# Pairing a minibinder with a strand edge of an Fe-S oxidoreductase

An exposed β-strand offers backbone hydrogen bonds, but water satisfies those too. A binder must pair with the strand while also accommodating the nonpolar and charged side chains around it. Here, a 63-residue minibinder faced such an edge, flanked by helices, on a Porphyromonas Fe-S oxidoreductase. All structures and outcomes below were computed and remain unverified by experiment.

Target sequence: MGEILVSPEVITEYFACDLEACRGDCCVEGVEGAPVAEEEKELLLEALPQVIDTIPPANVDYMTAHGVLYSPAPGAWATMIVDGGRCVFTCNEEGECCRCAFEKCFTEGTQSLFYKPISCHLYPVRTRRTDAGRTILYYDVWSPLCDAAVARGRREGIRIYRFVRSALVRAYGAEWYSRLEEVADHYLSSHE

Starting binder: SKRIEIEIEIRIYGGRRVIIIRLSFYDDDDDDDEIEIEILIEIIIDEDDDELKYEMFLVIRFN

Computed backbone of the complex, before any changes:
């Protein structure tokens, strides 16, 4: 039986992206690119031609010269960064709240192959793996960058694990998420 | 009634010890002997500086 370890903060703490306040700053304020899982590479590359017109031409030129992904460590992949912090796939145009070109096009129905990297989908939940191959889900939010999202989550009563429900279902399946919900209900009732 | 089961494992990695405590909380009063909550506590004792660190996790199994 496989198992996922979940830090209690993922259950107890609050978060809801407030695109009006932050306008997707997490896509444009990174130092390192978004992690891309090995199994995601093919889908990302297959979807790229369908989103290319949404990506700034300067970023397309950069990718043509330097590549689409880079390896920050053995066995790891990440998206390229331009302008000292901007993910190469950013489509943050004036007046728009869409952050990732893949996500924008997916949501608009112009491509259906690749939504966005699972790491971006899970945010503010991050994953790490131990030497024994265990997966740990933990809460790591960019402060003060995402303070508005934390404040909105608290105000509206939106817990992290519910905010990222679609990402968790994508990563681990609906049955796993249903079990997480059961455990969360028990844990919260004993601590509130 | 409610039941708690405890498993303890100790691993030694050179200059440190790792204690793993697994707590399983059951409700076994009915026909459904399900684990309500499973908790894993990992305690790391670094022999070099006598520092004690621990983390607690909820354990969510696939099925």
């Amino acid at each position: 039986m496989g198992e996922i370890l979940v830090s209690p903060e993922v259950i107890t703490e609050y978060f809801a992206c407030d695109l009006e306040a932050c306008r997707g700053d997490c896509c444009v304020e990174g130092v390192e690119g978004a992690p891309v899982a090995e199994e995601e590479k093919e889908l990302l590359l297959e979807a790229l031609p369908q989103v290319i017109d949404t990506i700034p031409p300067a970023n397309v030129d950069y990718m043509t010269a330097h590549g689409v992904l880079y390896s920050p460590a053995p066995g790891a992949w990440a998206t390229m960064i331009v302008d000292g912090g901007r993910c190469v796939f950013t489509c943050n145009e004036e007046g728009e709240c869409c952050r990732c070109a893949f996500e924008k096009c997916f949501t608009e129905g112009t491509q259906s192959l690749f939504y966005k990297p699972i790491s971006c989908h899970l945010y503010p939940v991050r994953t790490r793996r131990t030497d024994a191959g265990r997966t740990i889900l933990y809460y790591d939010v960019w402060s003060p960058l995402c303070d508005a999202a934390v404040a909105r989550g608290r105000r509206e009563g939106i817990r992290i694990y519910r905010f990222v429900r679609s990402a968790l279902v994508r990563a681990y399946g609906a049955e796993w998420y249903s079990r997480l919900e059961e455990v969360a209900d028990h844990y919260l009732s004993s601590h509130e | 009634s409610k039941r708690i089961e405890i498993e303890i494992e100790i691993r030694i990695y050179g200059g440190r010890r790792v204690i793993i405590i697994r707590l399983s909380f059951y409700d076994d009063d009915d026909d459904d002997d399900e684990i309500e909550i499973e908790i894993l506590i990992e305690i790391i004792i670094d022999e070099d500086d006598d520092e004690l660190k621990y983390e607690m996790f909820l354990v969510i199994r696939f099925n």

The binder's fourth strand and tail paired through L58, I60 and F62 with the backbone of target V6, I4 and G2. Each candidate was built from and compared with the baseline, the best design so far.

## 1. F57N+F62W

Binder F57 lay against target L5, V6 and I136, and F62 against target G2, I4, Y172 and W176. Per the run, the pair appeared to compromise predicted binding severely. No reliable pose emerged. Asparagine may have covered the nonpolar patch poorly, or tryptophan may have been too bulky.

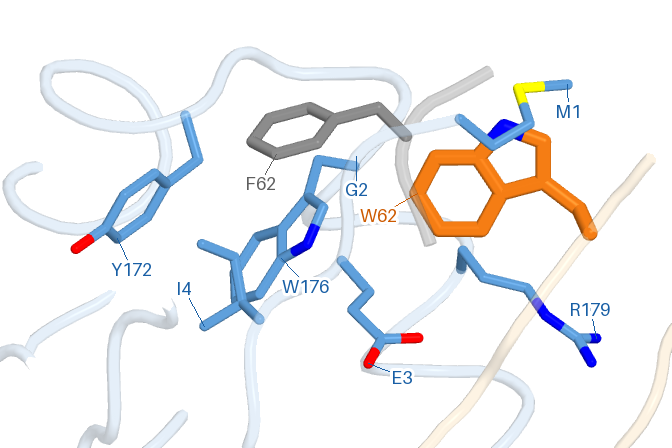
F62W overlaid on the baseline pose near target I4, Y172 and W176, with the old side chain gray, the new one orange and target residues blue. Only one of the repeated predictions is pictured each time, with dashes for its possible hydrogen bonds; the text counts only contacts that most of the models share.

## 2. I35V+L40I+L58I+F62L

Binder I35 hydrogen-bonded through its backbone to target R179, L40 touched target L5, L58 met target V183 and Y187, and F62 adjoined target W176. When these mutations were modeled, the complex was essentially unaffected, so the baseline stayed.

V35 kept its hydrogen bond, I40 only grazed the target, and I58 shifted toward target P8 and I11. L62 lost its backbone pairing but still touched target W176. Similar nonpolar residues seemed to offer an equivalent fit.

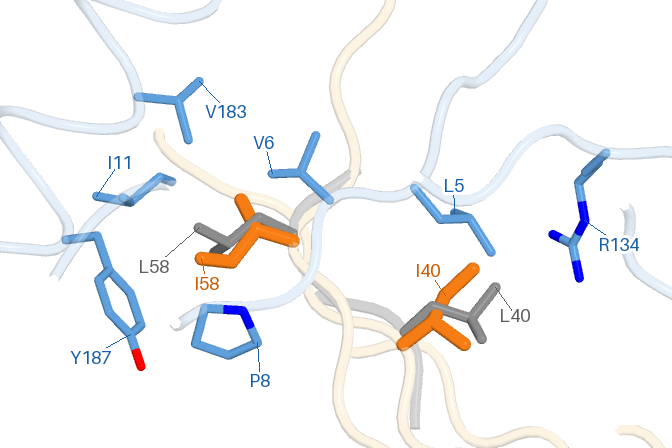
L58I and L40I with target L5, P8, I11 and Y187.

## 3. I35W+M56D+F57T+F62L

Besides the sites of binder I35, F57 and F62, this candidate altered that of M56, which rested on target P8 and Y187. Its predicted effect was to weaken binding greatly, leaving no dependable pose. Since L62 had been tolerated, suspicion fell on bulky W35 or on polar D56 and T57 facing nonpolar surfaces.

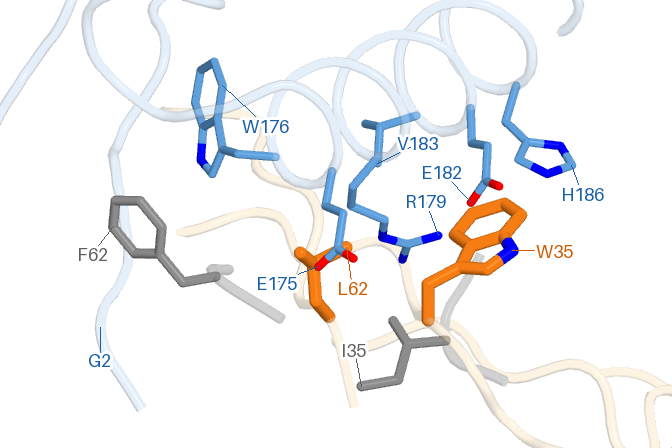
F62L and I35W overlaid on the baseline pose beside target W176, R179 and H186.

## 4. I35E+E55D+F57Y+V59I

Binder I35 bonded to target R179, E55 formed a salt bridge with target R128, and F57 and V59 flanked target L5. In the model, the set appeared to compromise binding.

E35, Y57 and I59 preserved the old contacts, and Y57 added a hydrogen bond to target R128. D55 lost the salt bridge, perhaps because aspartate is one methylene too short, and that could explain the decline.

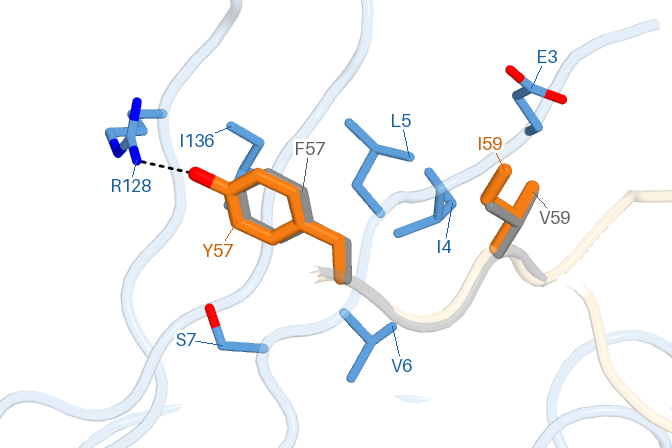
F57Y and V59I with target E3, L5, R128 and I136.

## 5. I35M+L58E

Binder I35 contacted target R179 by its backbone, while L58 nestled against target V183 and Y187. When the pair was modeled, the complex was strongly destabilized and had no trustworthy pose. The cost of burying a carboxylate among nonpolar groups made L58E the likelier cause.

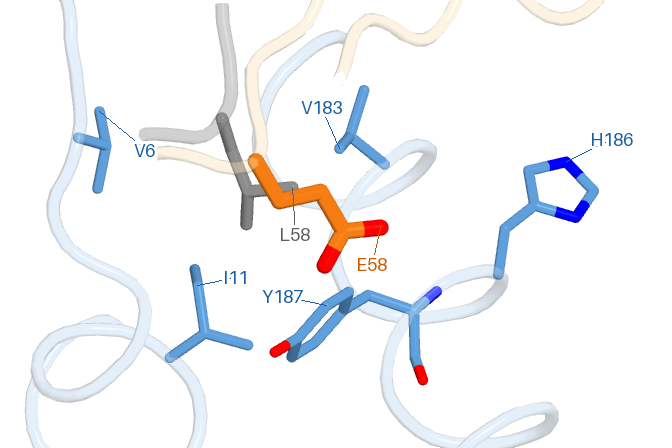
L58E overlaid on the baseline pose among target V6, I11, V183 and Y187.

## 6. R22Y+E42K+L58A+F62L

Binder R22 formed a salt bridge with target E3, E42 had no lasting contact, and L58 and F62 belonged to the paired segment. Together, the mutations were predicted to weaken binding sharply, and no pose was convincing. Alanine probably left a gap against target V183 and Y187, while tyrosine could not replace the arginine's charge.

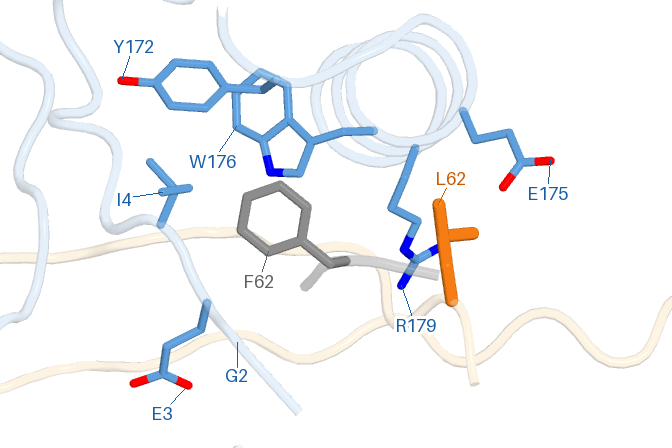
F62L overlaid on the baseline pose near target I4, Y172 and W176.

## 7. E36D+L40T+F57H+I60V

Binder E36 touched target H186, L40 and F57 covered target L5, and I60 sat among target W176, R179, L180 and V183. Per the run, these changes appeared to lower predicted affinity.

D36, H57 and V60 kept their partners, and H57 also reached target S7, but T40 only brushed target L5. The smaller or more polar side chains plausibly buried less nonpolar surface.

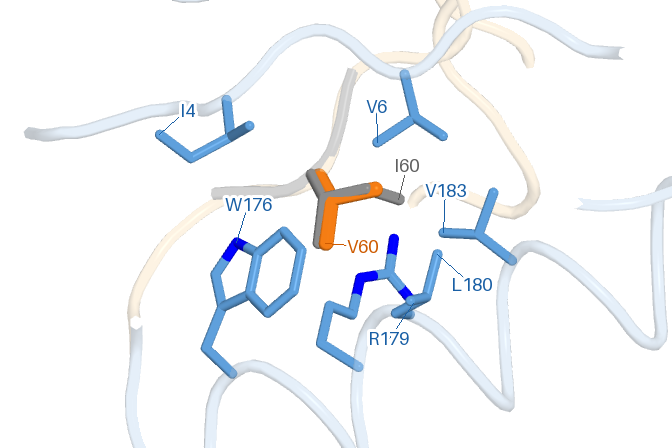
I60V among target I4, W176, R179, L180 and V183.

## 8. S24R+E36V+D49T+L52I

Binder E36 leaned on target H186, whereas S24, D49 and L52 made no persistent contact. When this candidate was modeled, the complex was stabilized, and it became the baseline.

V36 stayed on target H186 and gained a backbone hydrogen bond to target R179. The other three remained off the interface. Valine, threonine and isoleucine are β-branched and favor extended backbones, so they may have steadied the binder's sheet, but no mutation could be credited alone.

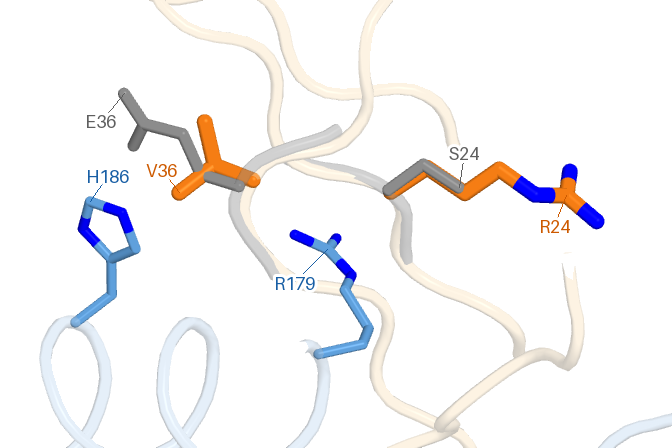
E36V and S24R, with target R179 and H186.

## 9. R22Y+L58F+I60Y+F62E

Binder R22 paired with target E3, while L58, I60 and F62 filled the space between the target's strand and helices. The predicted effect was much weaker binding, with no credible pose. Rings at 58 and 60 may have crowded that space, and glutamate at 62 probably suited its aromatic neighbors poorly.

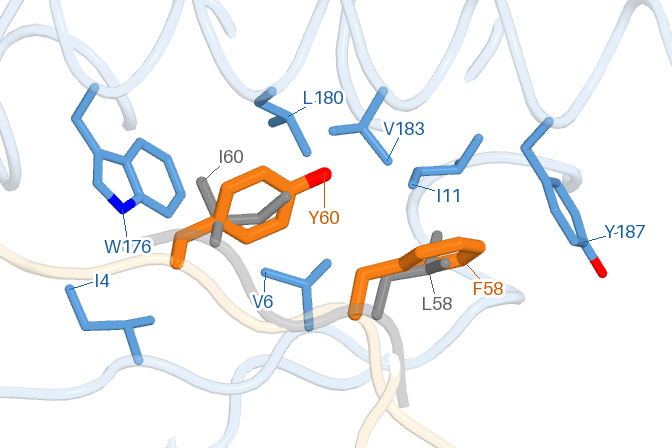
L58F and I60Y overlaid on the baseline pose against target I4, V6, W176, V183 and Y187.

## 10. Y13I+V36L+L40F+E55Q

Binder Y13 grazed target D131, V36 contacted target R179 and H186, L40 touched target L5, and E55 bridged to target R128. In the model, the set appeared to compromise binding badly.

F40 added contact with target R134, but I13 lost touch, L36 left target H186, and Q55 barely reached target R128. Binder R22 also lost its salt bridge, and I35 its hydrogen bond. These polar losses likely outweighed the new packing.

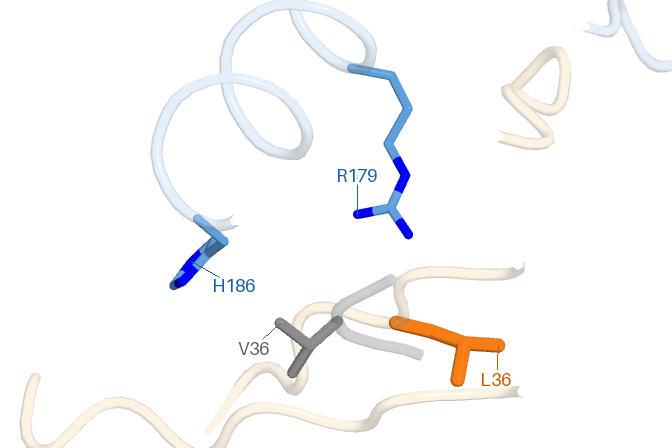
V36L beside target R179 and H186.

## 11. R11E+I35P

Binder R11 had no stable contact, and I35 bonded through its backbone to target R179. When the pair was modeled, the complex was stabilized, and both mutations were carried forward.

E11 formed a salt bridge with target R134. Nearby, binder Y13 settled onto target D131 and A132, and binder R16 bridged to target D131. The charge reversal probably drew this part of the sheet closer. P35 kept the hydrogen bond, as proline's carbonyl allows, and may have stiffened its loop.

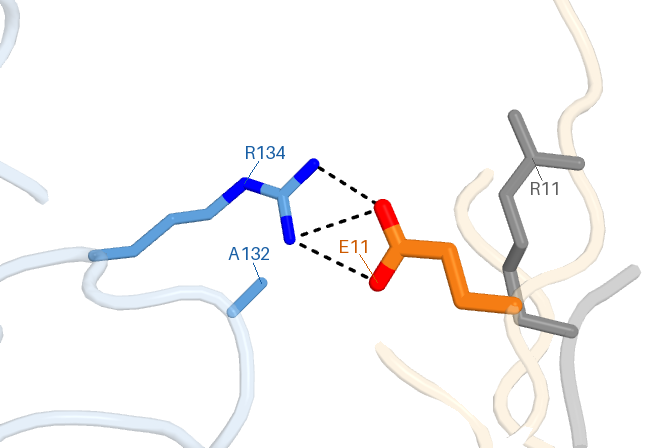
R11E near target A132 and R134.

## 12. G15P+V18H

Neither binder G15 nor V18 consistently touched the target. The mutations were predicted to leave binding about as it was, and were not kept. H18 hydrogen-bonded to target D131, while P15 made no contact. Binder I20 lost its packing on target R134 and binder N63 on target E175, possibly offsetting the gain.

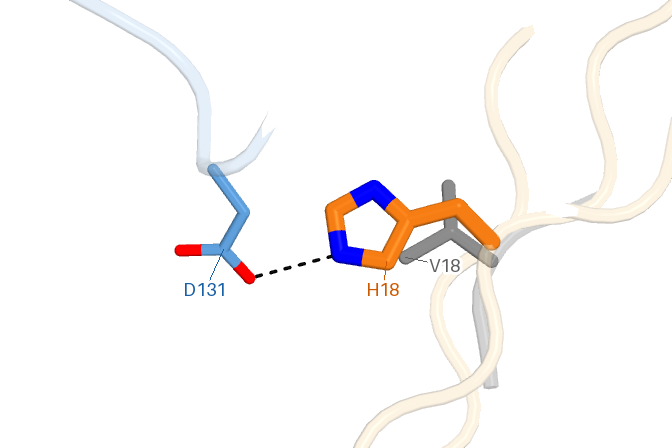
V18H next to target D131.

## 13. I20L+D32H

Binder I20 rested on target R134, and D32 was off the interface. Per the run, the pair appeared neutral for predicted binding and was set aside. L20 only skimmed target R134 and H32 found no partner, suggesting that close packing at this rim mattered little.

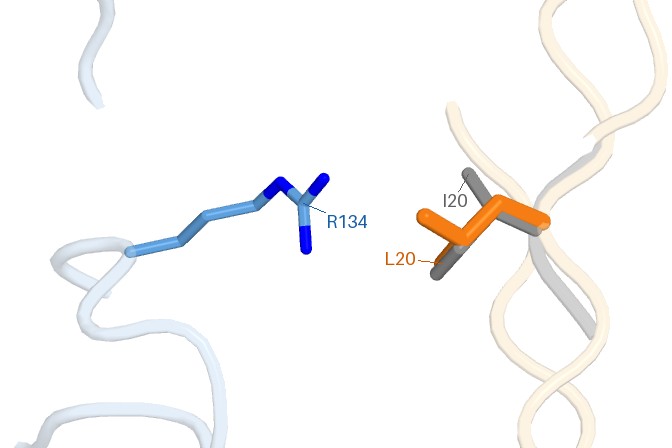
I20L beside target R134.

## 14. V18H+Y54V

Binder V18 and Y54 had no regular target partners. When both mutations were modeled, the complex was largely unaffected, and the baseline stood. H18 now barely met target D131, so its earlier hydrogen bond looked unreliable. V54 made no contact, and small losses elsewhere had no evident cost.

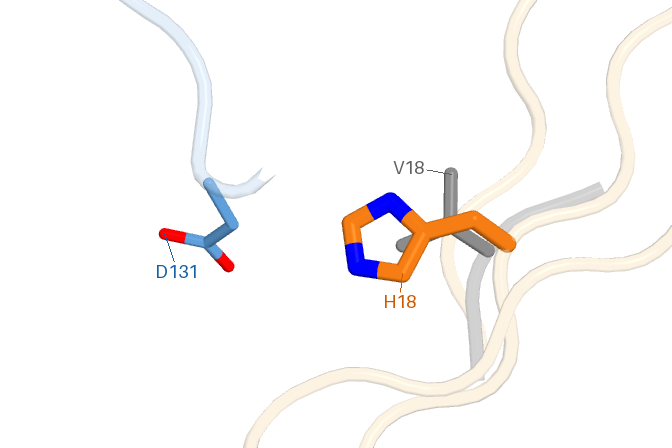
V18H with target D131.

## 15. E9Q+Y13F+L40E+V59L

Binder E9 grazed target R134, Y13 lay on target D131 and A132, and L40 and V59 touched target L5. The predicted effect was to weaken binding.

Q9 lost contact, while F13 and L59 kept theirs. E40 and binder E42 bridged to target R134, but E40 also sat near the like charge of target E3, and binder E11 and R22 lost their salt bridges. The added acid seemed to disrupt an existing charge network.

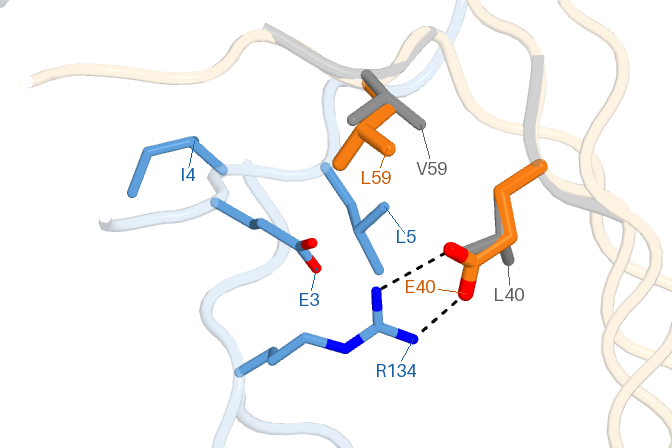
V59L and L40E with target E3, L5 and R134.

## What the predictions favor

Candidate 11 was the best design, predicted to bind far better than the start, with a confidently modeled interface. It carried R11E+S24R+I35P+E36V+D49T+L52I.

Final binder: SKRIEIEIEIEIYGGRRVIIIRLRFYDDDDDDDEPVIEILIEIIIDEDTDEIKYEMFLVIRFN

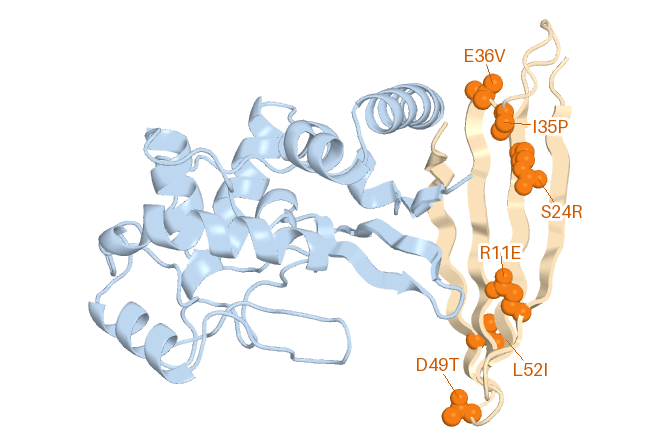
The final complex, with the target pale blue, the binder pale orange and side chains that differ from the start as orange spheres.

Because mutations came in groups, these preferences are inferences. The predictions favor a strand paired with target G2, I4 and V6, with leucine or isoleucine at binder 58, isoleucine at 60, and phenylalanine or leucine at 62 facing the helices. They also favor methionine at binder 56 against target P8, and phenylalanine at 57 and a medium aliphatic residue at 40 over target L5.

Around that core, the favored design matched charges: binder E11 to target R134, E55 to target R128, R16 to target D131, and R22 and R61 to target E3. Binder P35 and V36 offered backbone hydrogen bonds to target R179.

The predictions argue against charged or small polar groups in the nonpolar core, large size changes at binder 58 and 60, shortening or neutralizing binder E55, and adding an acid beside target E3.